The target is a hydrogenase maturation protease, an enzyme that trims the large subunit of a nickel-iron hydrogenase during assembly.

Target sequence: MRKPLIVGFGNVLYGDDGVGEVVIERLKECKEVNEEDVVFAGTDGLILFNLVERNRPLIIVDAVKMGTKPGTIRKFELDSVRLNTMVENLSTHSFGLSELVSLIEGSKGLGKVTVIGVEPKRCRLGELMSQEVAKSVDKVIELVMREYKLYE

The binder is an 80-residue miniprotein that starts as: HPGRVRMDRSEKRLFLILFIIFAARVFREFKERHGGGAEEFAERLKRFLKRLARSAQSDDDYFDTERFVREADEIFASVS

Modelled complex:
Amino acid sequence: MRKPLIVGFGNVLYGDDGVGEVVIERLKECKEVNEEDVVFAGTDGLILFNLVERNRPLIIVDAVKMGTKPGTIRKFELDSVRLNTMVENLSTHSFGLSELVSLIEGSKGLGKVTVIGVEPKRCRLGELMSQEVAKSVDKVIELVMREYKLYE
Amino acid sequence: HPGRVRMDRSEKRLFLILFIIFAARVFREFKERHGGGAEEFAERLKRFLKRLARSAQSDDDYFDTERFVREADEIFASVS
Repeated sequence: MRKPLIVGFGNVLYGDDGVGEVVIERLKECKEVNEEDVVFAGTDGLILFNLVERNRPLIIVDAVKMGTKPGTIRKFELDSVRLNTMVENLSTHSFGLSELVSLIEGSKGLGKVTVIGVEPKRCRLGELMSQEVAKSVDKVIELVMREYKLYE
Repeated sequence: HPGRVRMDRSEKRLFLILFIIFAARVFREFKERHGGGAEEFAERLKRFLKRLARSAQSDDDYFDTERFVREADEIFASVS
């Protein structure tokens, strides 16, 4: 079974929006992870269009407003059964997300996608990452590595 | 504004991420099924994804998710 592709999103220039970038930088230094399995996608994510493979799992790391305390970490597994749970947990205005979920279910799903989201405190240009989010980085890496190590 | 949803930057980015993954998957299924002749479909998807990404990166707190989903459905229906 193939190792997942680990993808971080965000931009460190925007405070807590950079948590995915920070995690990816740390993972690239980790000997237990093949560097070819780790990608920083920035904020537009267009690189993913060429990297997504039919049967390869994805692990996504990003800052996500979830209505929780800053630094809170949530893991979401996206499959045909769990997409509705994701919609409820990730957005108070998820109408368009519900329609996207319907399209995905009609296509027999995404394959396995794991999203590890971190609740931001502030995502403002020029600000440093908050202490709450910075303290979560080690735990985020631990969760990513646990998921990654499930595969051979 | 009707049909637009208030979404912060992180919500728009999650929508974009999921949409890119979905589009890539559908494109690969199409390419496997049809072999050649996938170039026009790929270019339509890339143009659409670029518009979606630009909208998701904007500072505008409003995001027309219904429009983007409808446009995507039309693109995918044209080749299914």

The target's site combines hydrophobic strand residues, including Phe9, Leu58 and Ile60, with helix residues such as Phe49, Leu97, Leu100 and Ile104. Charged groups, among them Asp17, Asp62 and Arg54, also line it. The binder's first helix lies along this surface, and its second helix meets target Phe49. All structures here are computer models, and every binding outcome is a prediction drawn from them, not a measurement. Each variant is compared with the working design, the best one so far, and substitutions are always in the binder.

Take Arg9→Lys, Ile17→Phe, Val26→Leu and Leu45→Phe together. Arg9 rests on target Tyr14, Ile17 on target Phe9 and Ile60, and Leu45 on target Phe49, while Val26 has no regular partner. Is the set favourable or unfavourable for predicted binding?

Result: Strongly unfavourable. The model cannot place this variant reliably. The added rings may crowd the interface, but no single substitution can be blamed.

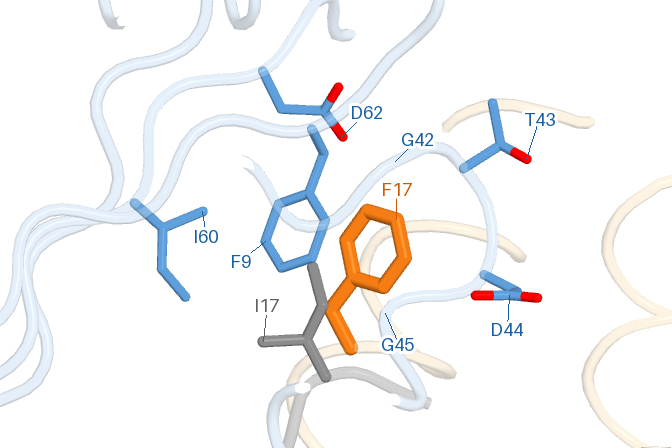
Ile17→Phe near target Phe9, Ile60 and Asp62, with the old side chain gray, the new one orange and target residues blue. In every panel, a dashed line is a polar contact in that particular model; the description keeps to bonds found in a majority of the models.

The next variant combines Leu18→Phe, Ala24→Tyr, Glu29→Asn and Glu66→Ala. On the target, Leu18 contacts Leu78 and Met86, Ala24 contacts Phe49 and Val52, Glu29 grazes Ser107, and Glu66 meets Phe95. True or false: the variant is predicted to bind more weakly?

Result: True, much more weakly. Again no dependable pose emerges. Bulky aromatics at two packed positions are plausible culprits, though neither is tested alone.

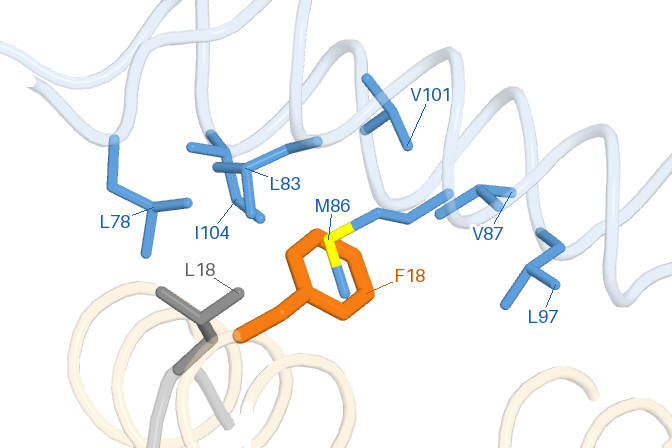
Leu18→Phe among target Leu78, Met86 and Ile104.

Ala23 only brushes target Phe49. Does Ala23→Asn tend to improve or spoil modelled binding?

Result: It tends to spoil it. Asn23 makes the same glancing contact, but binder Ile20 loses target Phe49 and binder Glu32 loses its salt bridge to target Arg54. Asparagine suits helices less well than alanine and may unsettle this one.

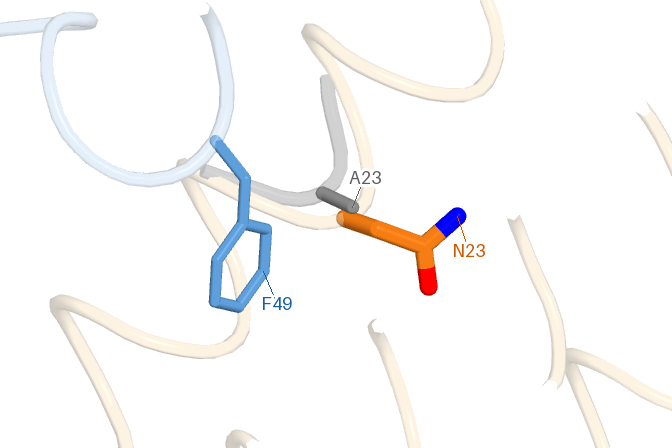
Ala23→Asn beside target Phe49.

Consider Ser10→Pro, Phe22→Ala, Ala24→Leu and Leu49→Met. Ser10 touches target Val64 and hydrogen-bonds to the backbone of target Lys65. Phe22 lies against target Leu103 and Ile104, Ala24 against target Phe49 and Val52, and binder Leu49 against target Phe49. What is the verdict on predicted binding: tighter, looser or the same?

Result: Looser. Pro10 lacks the hydrogen bond, and Ala22 touches target Leu100 and Ile104 but not Leu103. Leu24 adds target Leu48 and Met49 adds target Leu46, yet these gains apparently fail to offset the losses.

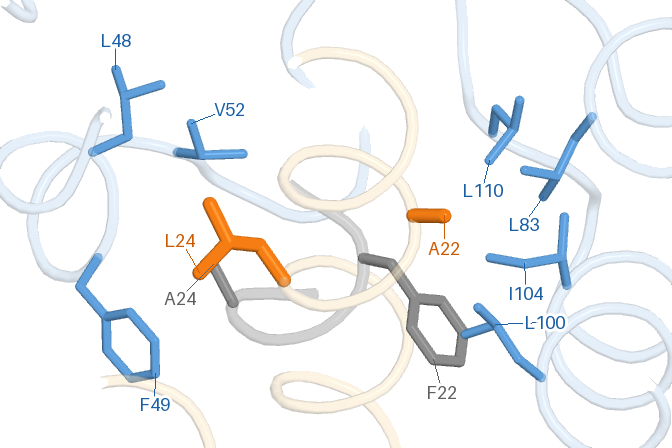
Phe22→Ala and Ala24→Leu with target Phe49, Val52, Leu100 and Ile104.

Phe15 sits against target Leu97. Does Phe15→Lys leave the computed affinity intact?

Result: No, it drops steeply, and the binder finds no trustworthy pose. Forcing a charge against a hydrophobic patch is the likely cost.

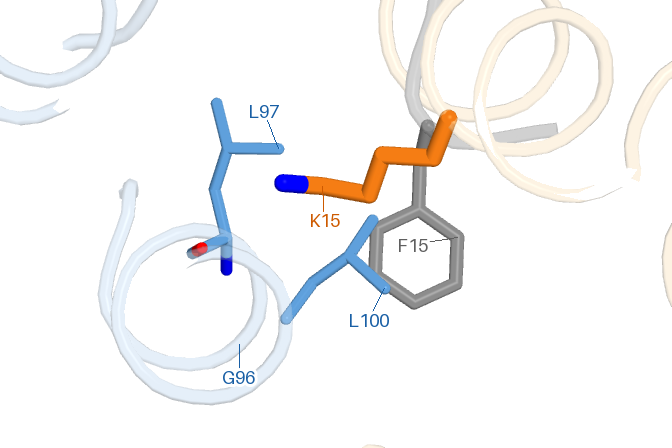
Phe15→Lys near target Leu97 and Leu100, with the variant laid onto the earlier design's pose.

Glu11, early in the first helix, has no lasting target contact. Is predicted binding preserved, improved or reduced following Glu11→Gln?

Result: Improved, and this variant becomes the working design. Gln11 just reaches target Met86, while binder Phe15 gains contact with that methionine and binder Ile21 with target Val52. Shedding a charge near hydrophobic surface may help the helix settle.

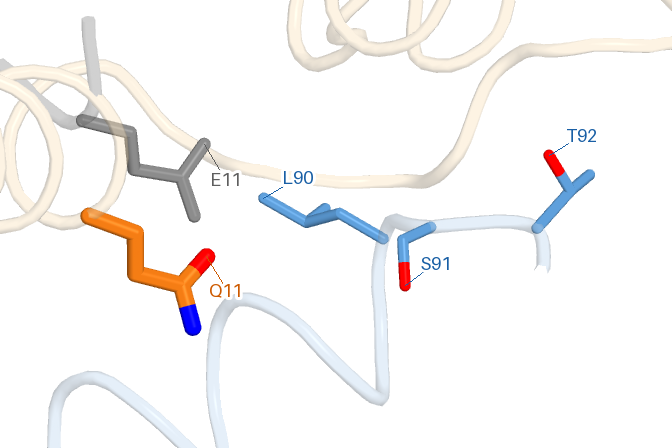
Glu11→Gln near target Leu90, Ser91 and Thr92.

Now pair Asp8→Glu with Arg28→Leu. Asp8, in a loop, skims target Lys65, and Arg28 hydrogen-bonds to the backbone of target Val52. Does the model find the pair favourable or unfavourable?

Result: Favourable, so both join Gln11 in the working design. Glu8 lies against target Lys65, Leu28 settles on target Val52 and Glu53, and Gln11 gains a hydrogen bond to the Lys65 backbone. Longer reach and nonpolar packing could each contribute.

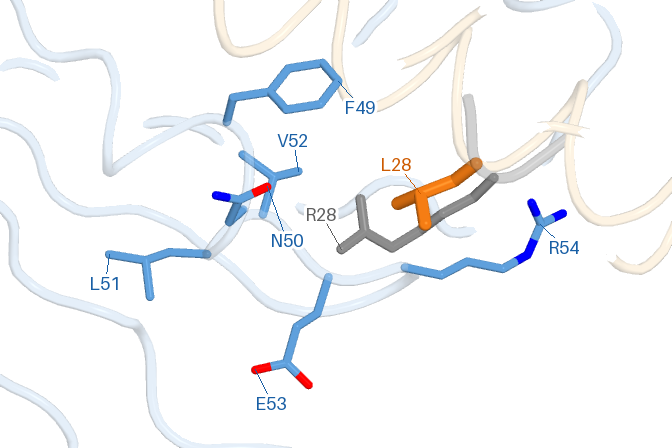
Arg28→Leu beside target Val52, Glu53 and Arg54.

Asp73, in the third helix, touches and hydrogen-bonds to target Ser94. True or false: Asp73→Asn weakens modelled binding?

Result: False; it barely shifts, and Asp73 stays. Asn73 gives up the bond and lightly touches target Gly96 and Glu99. Either that bond is worth little or new packing elsewhere compensates.

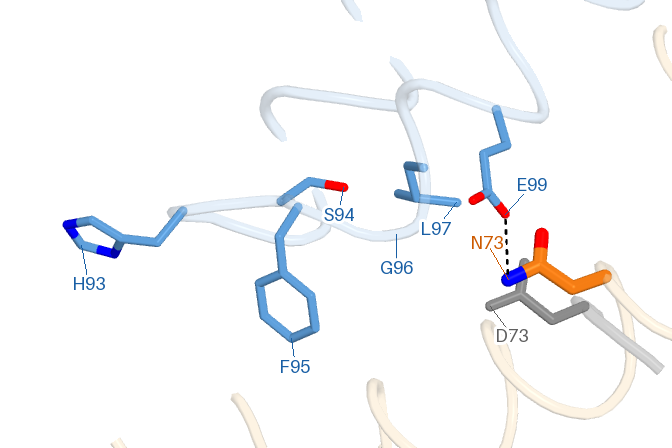
Asp73→Asn near target Ser94, Gly96 and Glu99.

In the working design, Glu29 forms a salt bridge with target Arg54, while Lys31 has no consistent partner. Do Glu29→Asp and Lys31→Ala tend to improve or spoil predicted binding?

Result: They seem to do neither, and are not kept. The shorter Asp29 hardly reaches target Arg54, and Ala31 remains out of contact. The bridge appears dispensable, perhaps because water competes for it.

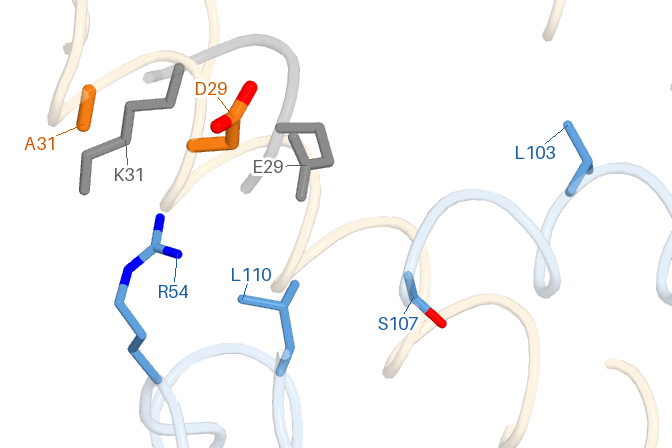
Glu29→Asp and Lys31→Ala, with target Arg54 and Ser107.

Another variant carries Phe19→Trp, Glu29→Gln, Leu49→Tyr and Ser80→Pro. Phe19 currently has no stable contact, Glu29 pairs with target Arg54, binder Leu49 rests on target Phe49, and the terminal Ser80 grazes target Glu99. Is binding expected to be tighter, looser or the same?

Result: Looser. Trp19 reaches target Leu100, Gln29 loses the salt bridge, and Pro80 sits clear. Tyr49 trades target Phe49 for packing on target Gly45 and Leu46 and hydrogen bonds to Asp44 and the Gly45 backbone. Binder Leu16 and Ala53 lose target Asp44, so the tyrosine may disturb its neighbours, though its effect is not isolated.

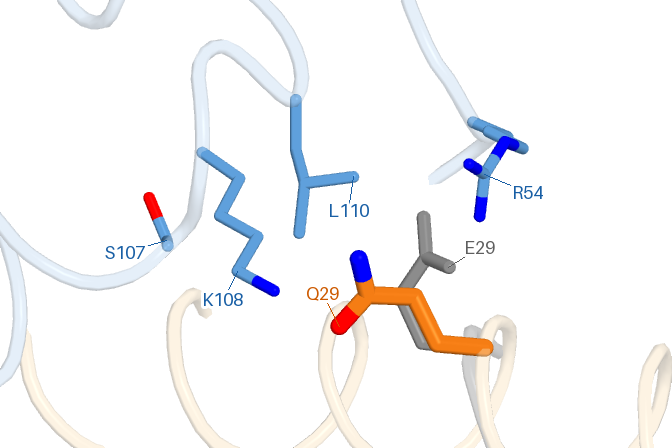
Glu29→Gln near target Arg54 and Ser107, with the old binder laid onto the new pose.

Ile17 packs against Phe9 and Ile60 in the target's strands. Is predicted affinity intact after Ile17→Met?

Result: No, it falls sharply. Met17 keeps both partners and adds target Leu48 and Asp62, but binder Arg13 loses target Thr43, and binder Leu16 and Ala53 lose target Asp44. The pocket probably prefers isoleucine's compact, branched shape, which would also fit the earlier set containing Phe17. Touching more residues need not mean fitting better.

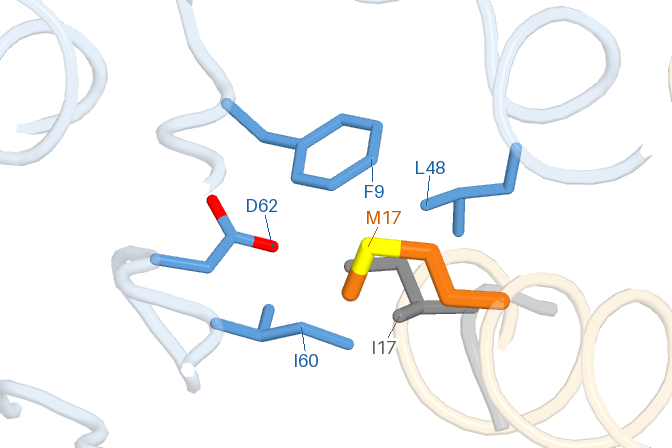
Ile17→Met among target Phe9, Leu48, Ile60 and Asp62.

Leu28 lies on target Val52 and Glu53. With Leu28→Arg, is computed binding preserved, improved or reduced?

Result: Reduced. Arginine restores the hydrogen bond to the target's Val52 backbone but gives up the packing. Because Glu8 remains, this reversal isolates a benefit of leucine, probably from covering nonpolar surface.

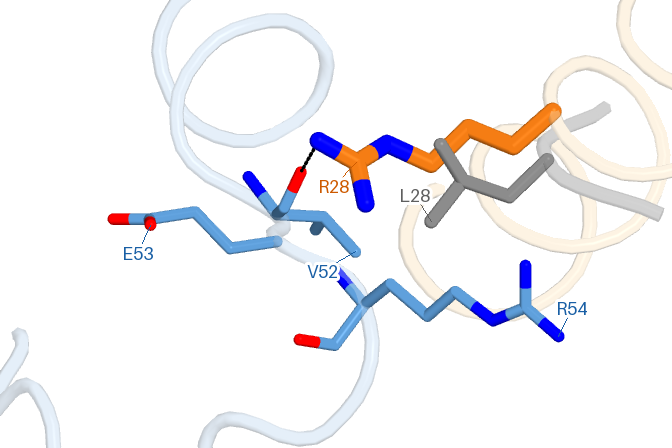
Leu28→Arg beside target Val52, Glu53 and Arg54.

Arg33, late in the first helix, makes only fleeting contact with target Leu103. Is Arg33→Phe favourable or unfavourable in the prediction?

Result: Neither; it looks neutral, and Arg33 stays. The ring finds no steady partner, so its hydrophobicity presumably goes unused.

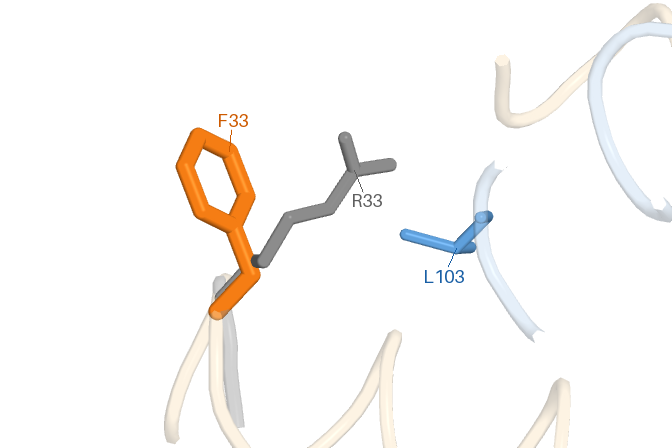
Arg33→Phe with target Leu103.

Ala72, in the third helix, has no regular contact with the target. True or false: Ala72→Val makes a weaker binder in the model?

Result: False; predicted binding hardly moves, and the substitution is not adopted. Val72 only skims target Leu100, probably burying too little to matter.

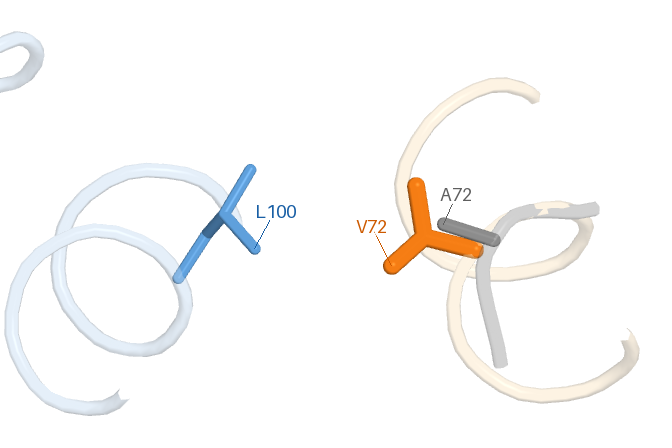
Ala72→Val near target Leu100, with the old binder laid onto the new pose.

Binder Leu49 contacts target Phe49, and Val69 brushes target Leu90 and Ser91. Do Leu49→Met and Val69→Tyr tend to improve or spoil computed binding?

Result: Apparently neither, so the working design stands. Met49 keeps the phenylalanine contact, while Tyr69 only grazes target Glu99. Methionine seems an adequate stand-in here, unlike at position 17.

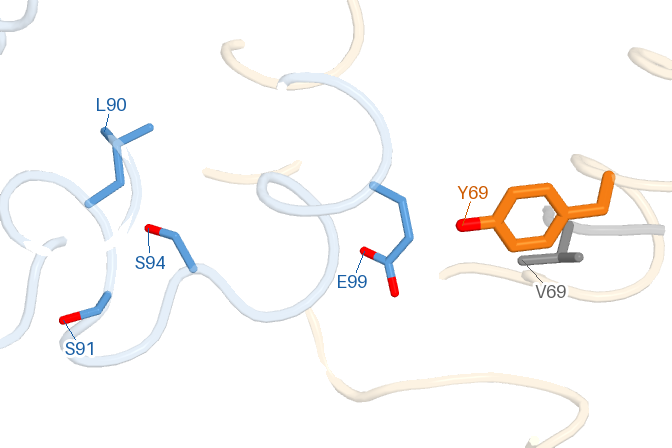
Val69→Tyr near target Leu90, Ser91 and Glu99.

Take Lys46→Met, Lys50→Gln, Glu66→Arg and Ala72→Phe. Lys46 lies on target Phe49 and hydrogen-bonds to target Asn50, and Lys50 lies on target Leu46. Glu66 and Ala72 currently lack steady partners. Is the predicted verdict tighter, looser or the same?

Result: Tighter, and all four enter the working design. Met46 covers target Leu46 and Phe49, while Gln50 keeps only light contact with Leu46. Arg66 forms a salt bridge with target Glu99, and Phe72 reaches target Leu103. Nonpolar cover and complementary charge plausibly help, but the credit belongs to the group.

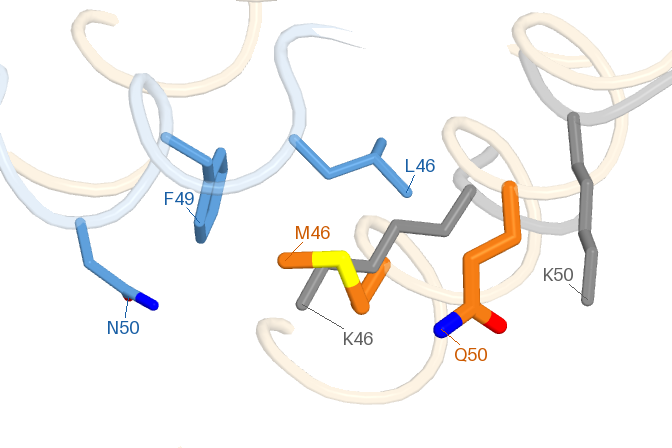
Lys46→Met and Lys50→Gln beside target Leu46, Phe49 and Asn50.

Phe22 now nestles among target Leu103, Ile104, Ser107 and Leu110. Does Phe22→Gln leave modelled affinity intact?

Result: No, it drops. Gln22 keeps target Leu103 and hydrogen-bonds to target Ser107 but loses Ile104 and Leu110, and binder Phe15 and Phe19 also lose hydrophobic contacts. The site seems to need a large nonpolar group, consistent with the earlier set containing Ala22.

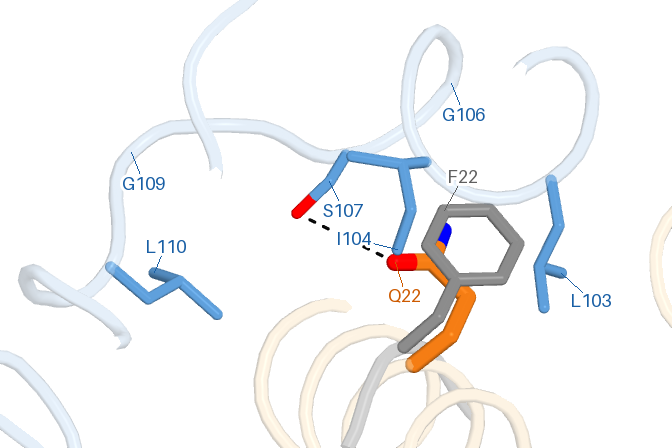
Phe22→Gln among target Leu103, Ile104, Ser107 and Leu110.

Glu29 now lies against target Lys108 and forms its salt bridge there. Is predicted binding preserved, improved or reduced by Glu29→Asp alone?

Result: Preserved, and Glu29 stays. Asp29 scarcely touches the lysine, again suggesting that a salt bridge from this position adds little.

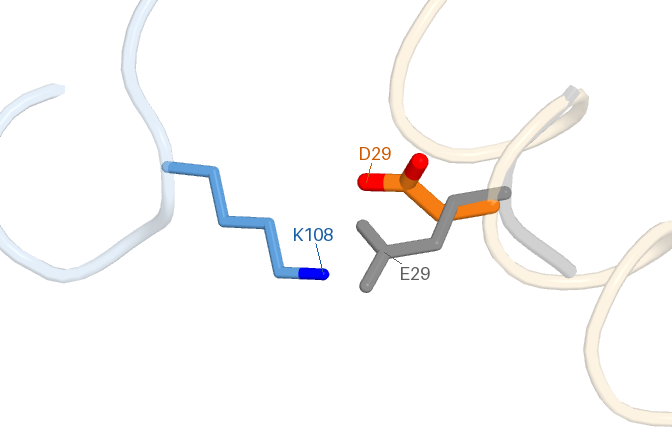
Glu29→Asp beside target Lys108.

Asp73 now lightly touches target Leu103. Is Asp73→Glu expected to be favourable or unfavourable?

Result: Neither, and it is not kept. The longer Glu73 rests against target Leu103 without evident benefit. Like the asparagine variant, this suggests a tolerant position.

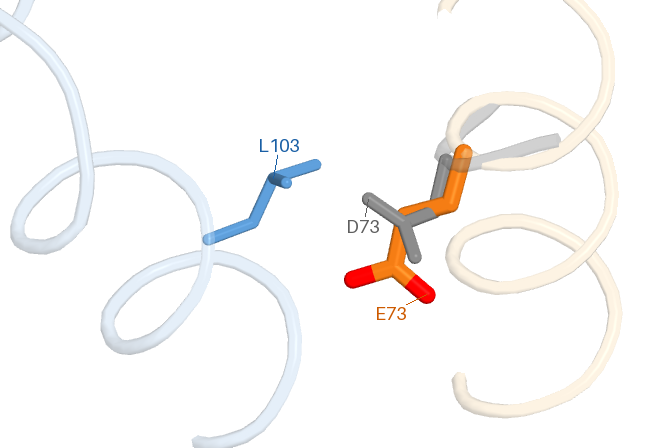
Asp73→Glu beside target Leu103.

The best design overall therefore carries Asp8→Glu, Glu11→Gln, Arg28→Leu, Lys46→Met, Lys50→Gln, Glu66→Arg and Ala72→Phe. It is predicted to bind far better than the starting design, with a confidently modelled interface.

Final sequence: HPGRVRMERSQKRLFLILFIIFAARVFLEFKERHGGGAEEFAERLMRFLQRLARSAQSDDDYFDTRRFVREFDEIFASVS

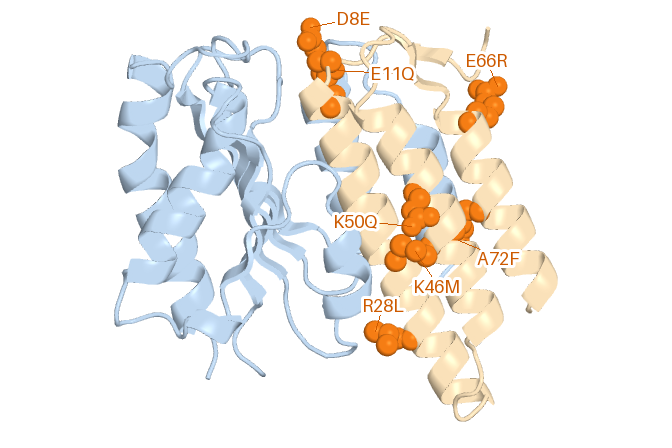
The whole final complex, with the target pale blue, the binder pale orange and side chains that differ from the start as orange spheres.

What does this target want from a binder? The predictions favour a first helix with a well-fitted hydrophobic face: phenylalanine at 15 against target Leu97 and Leu100, isoleucine at 17 against target Phe9 and Ile60, phenylalanine at 22 among target Leu103, Ile104 and Leu110, and leucine at 28 on target Val52. Alanine is preferred to asparagine at 23, and glutamine to glutamate at 11.

The best model also surrounds target Phe49 with nonpolar binder residues: Ile20, Ala24, Phe27, Leu45, Met46 and Leu49. Binder Arg13 pairs with target Asp17 and Asp62, and binder Ser10, Gln11 and Arg25 hydrogen-bond to the target backbone, though the value of these bonds is not tested separately. Met46, Gln50, Arg66 and Phe72 are favoured as a set, while binder positions 29, 33 and 73 tolerate the single substitutions tried.

The predictions argue against putting charged or polar groups on the hydrophobic anchors, trading their packing for a lone hydrogen bond, or reshaping Ile17. With less certainty, they also discourage adding several bulky rings at once where the binder already sits close to the target.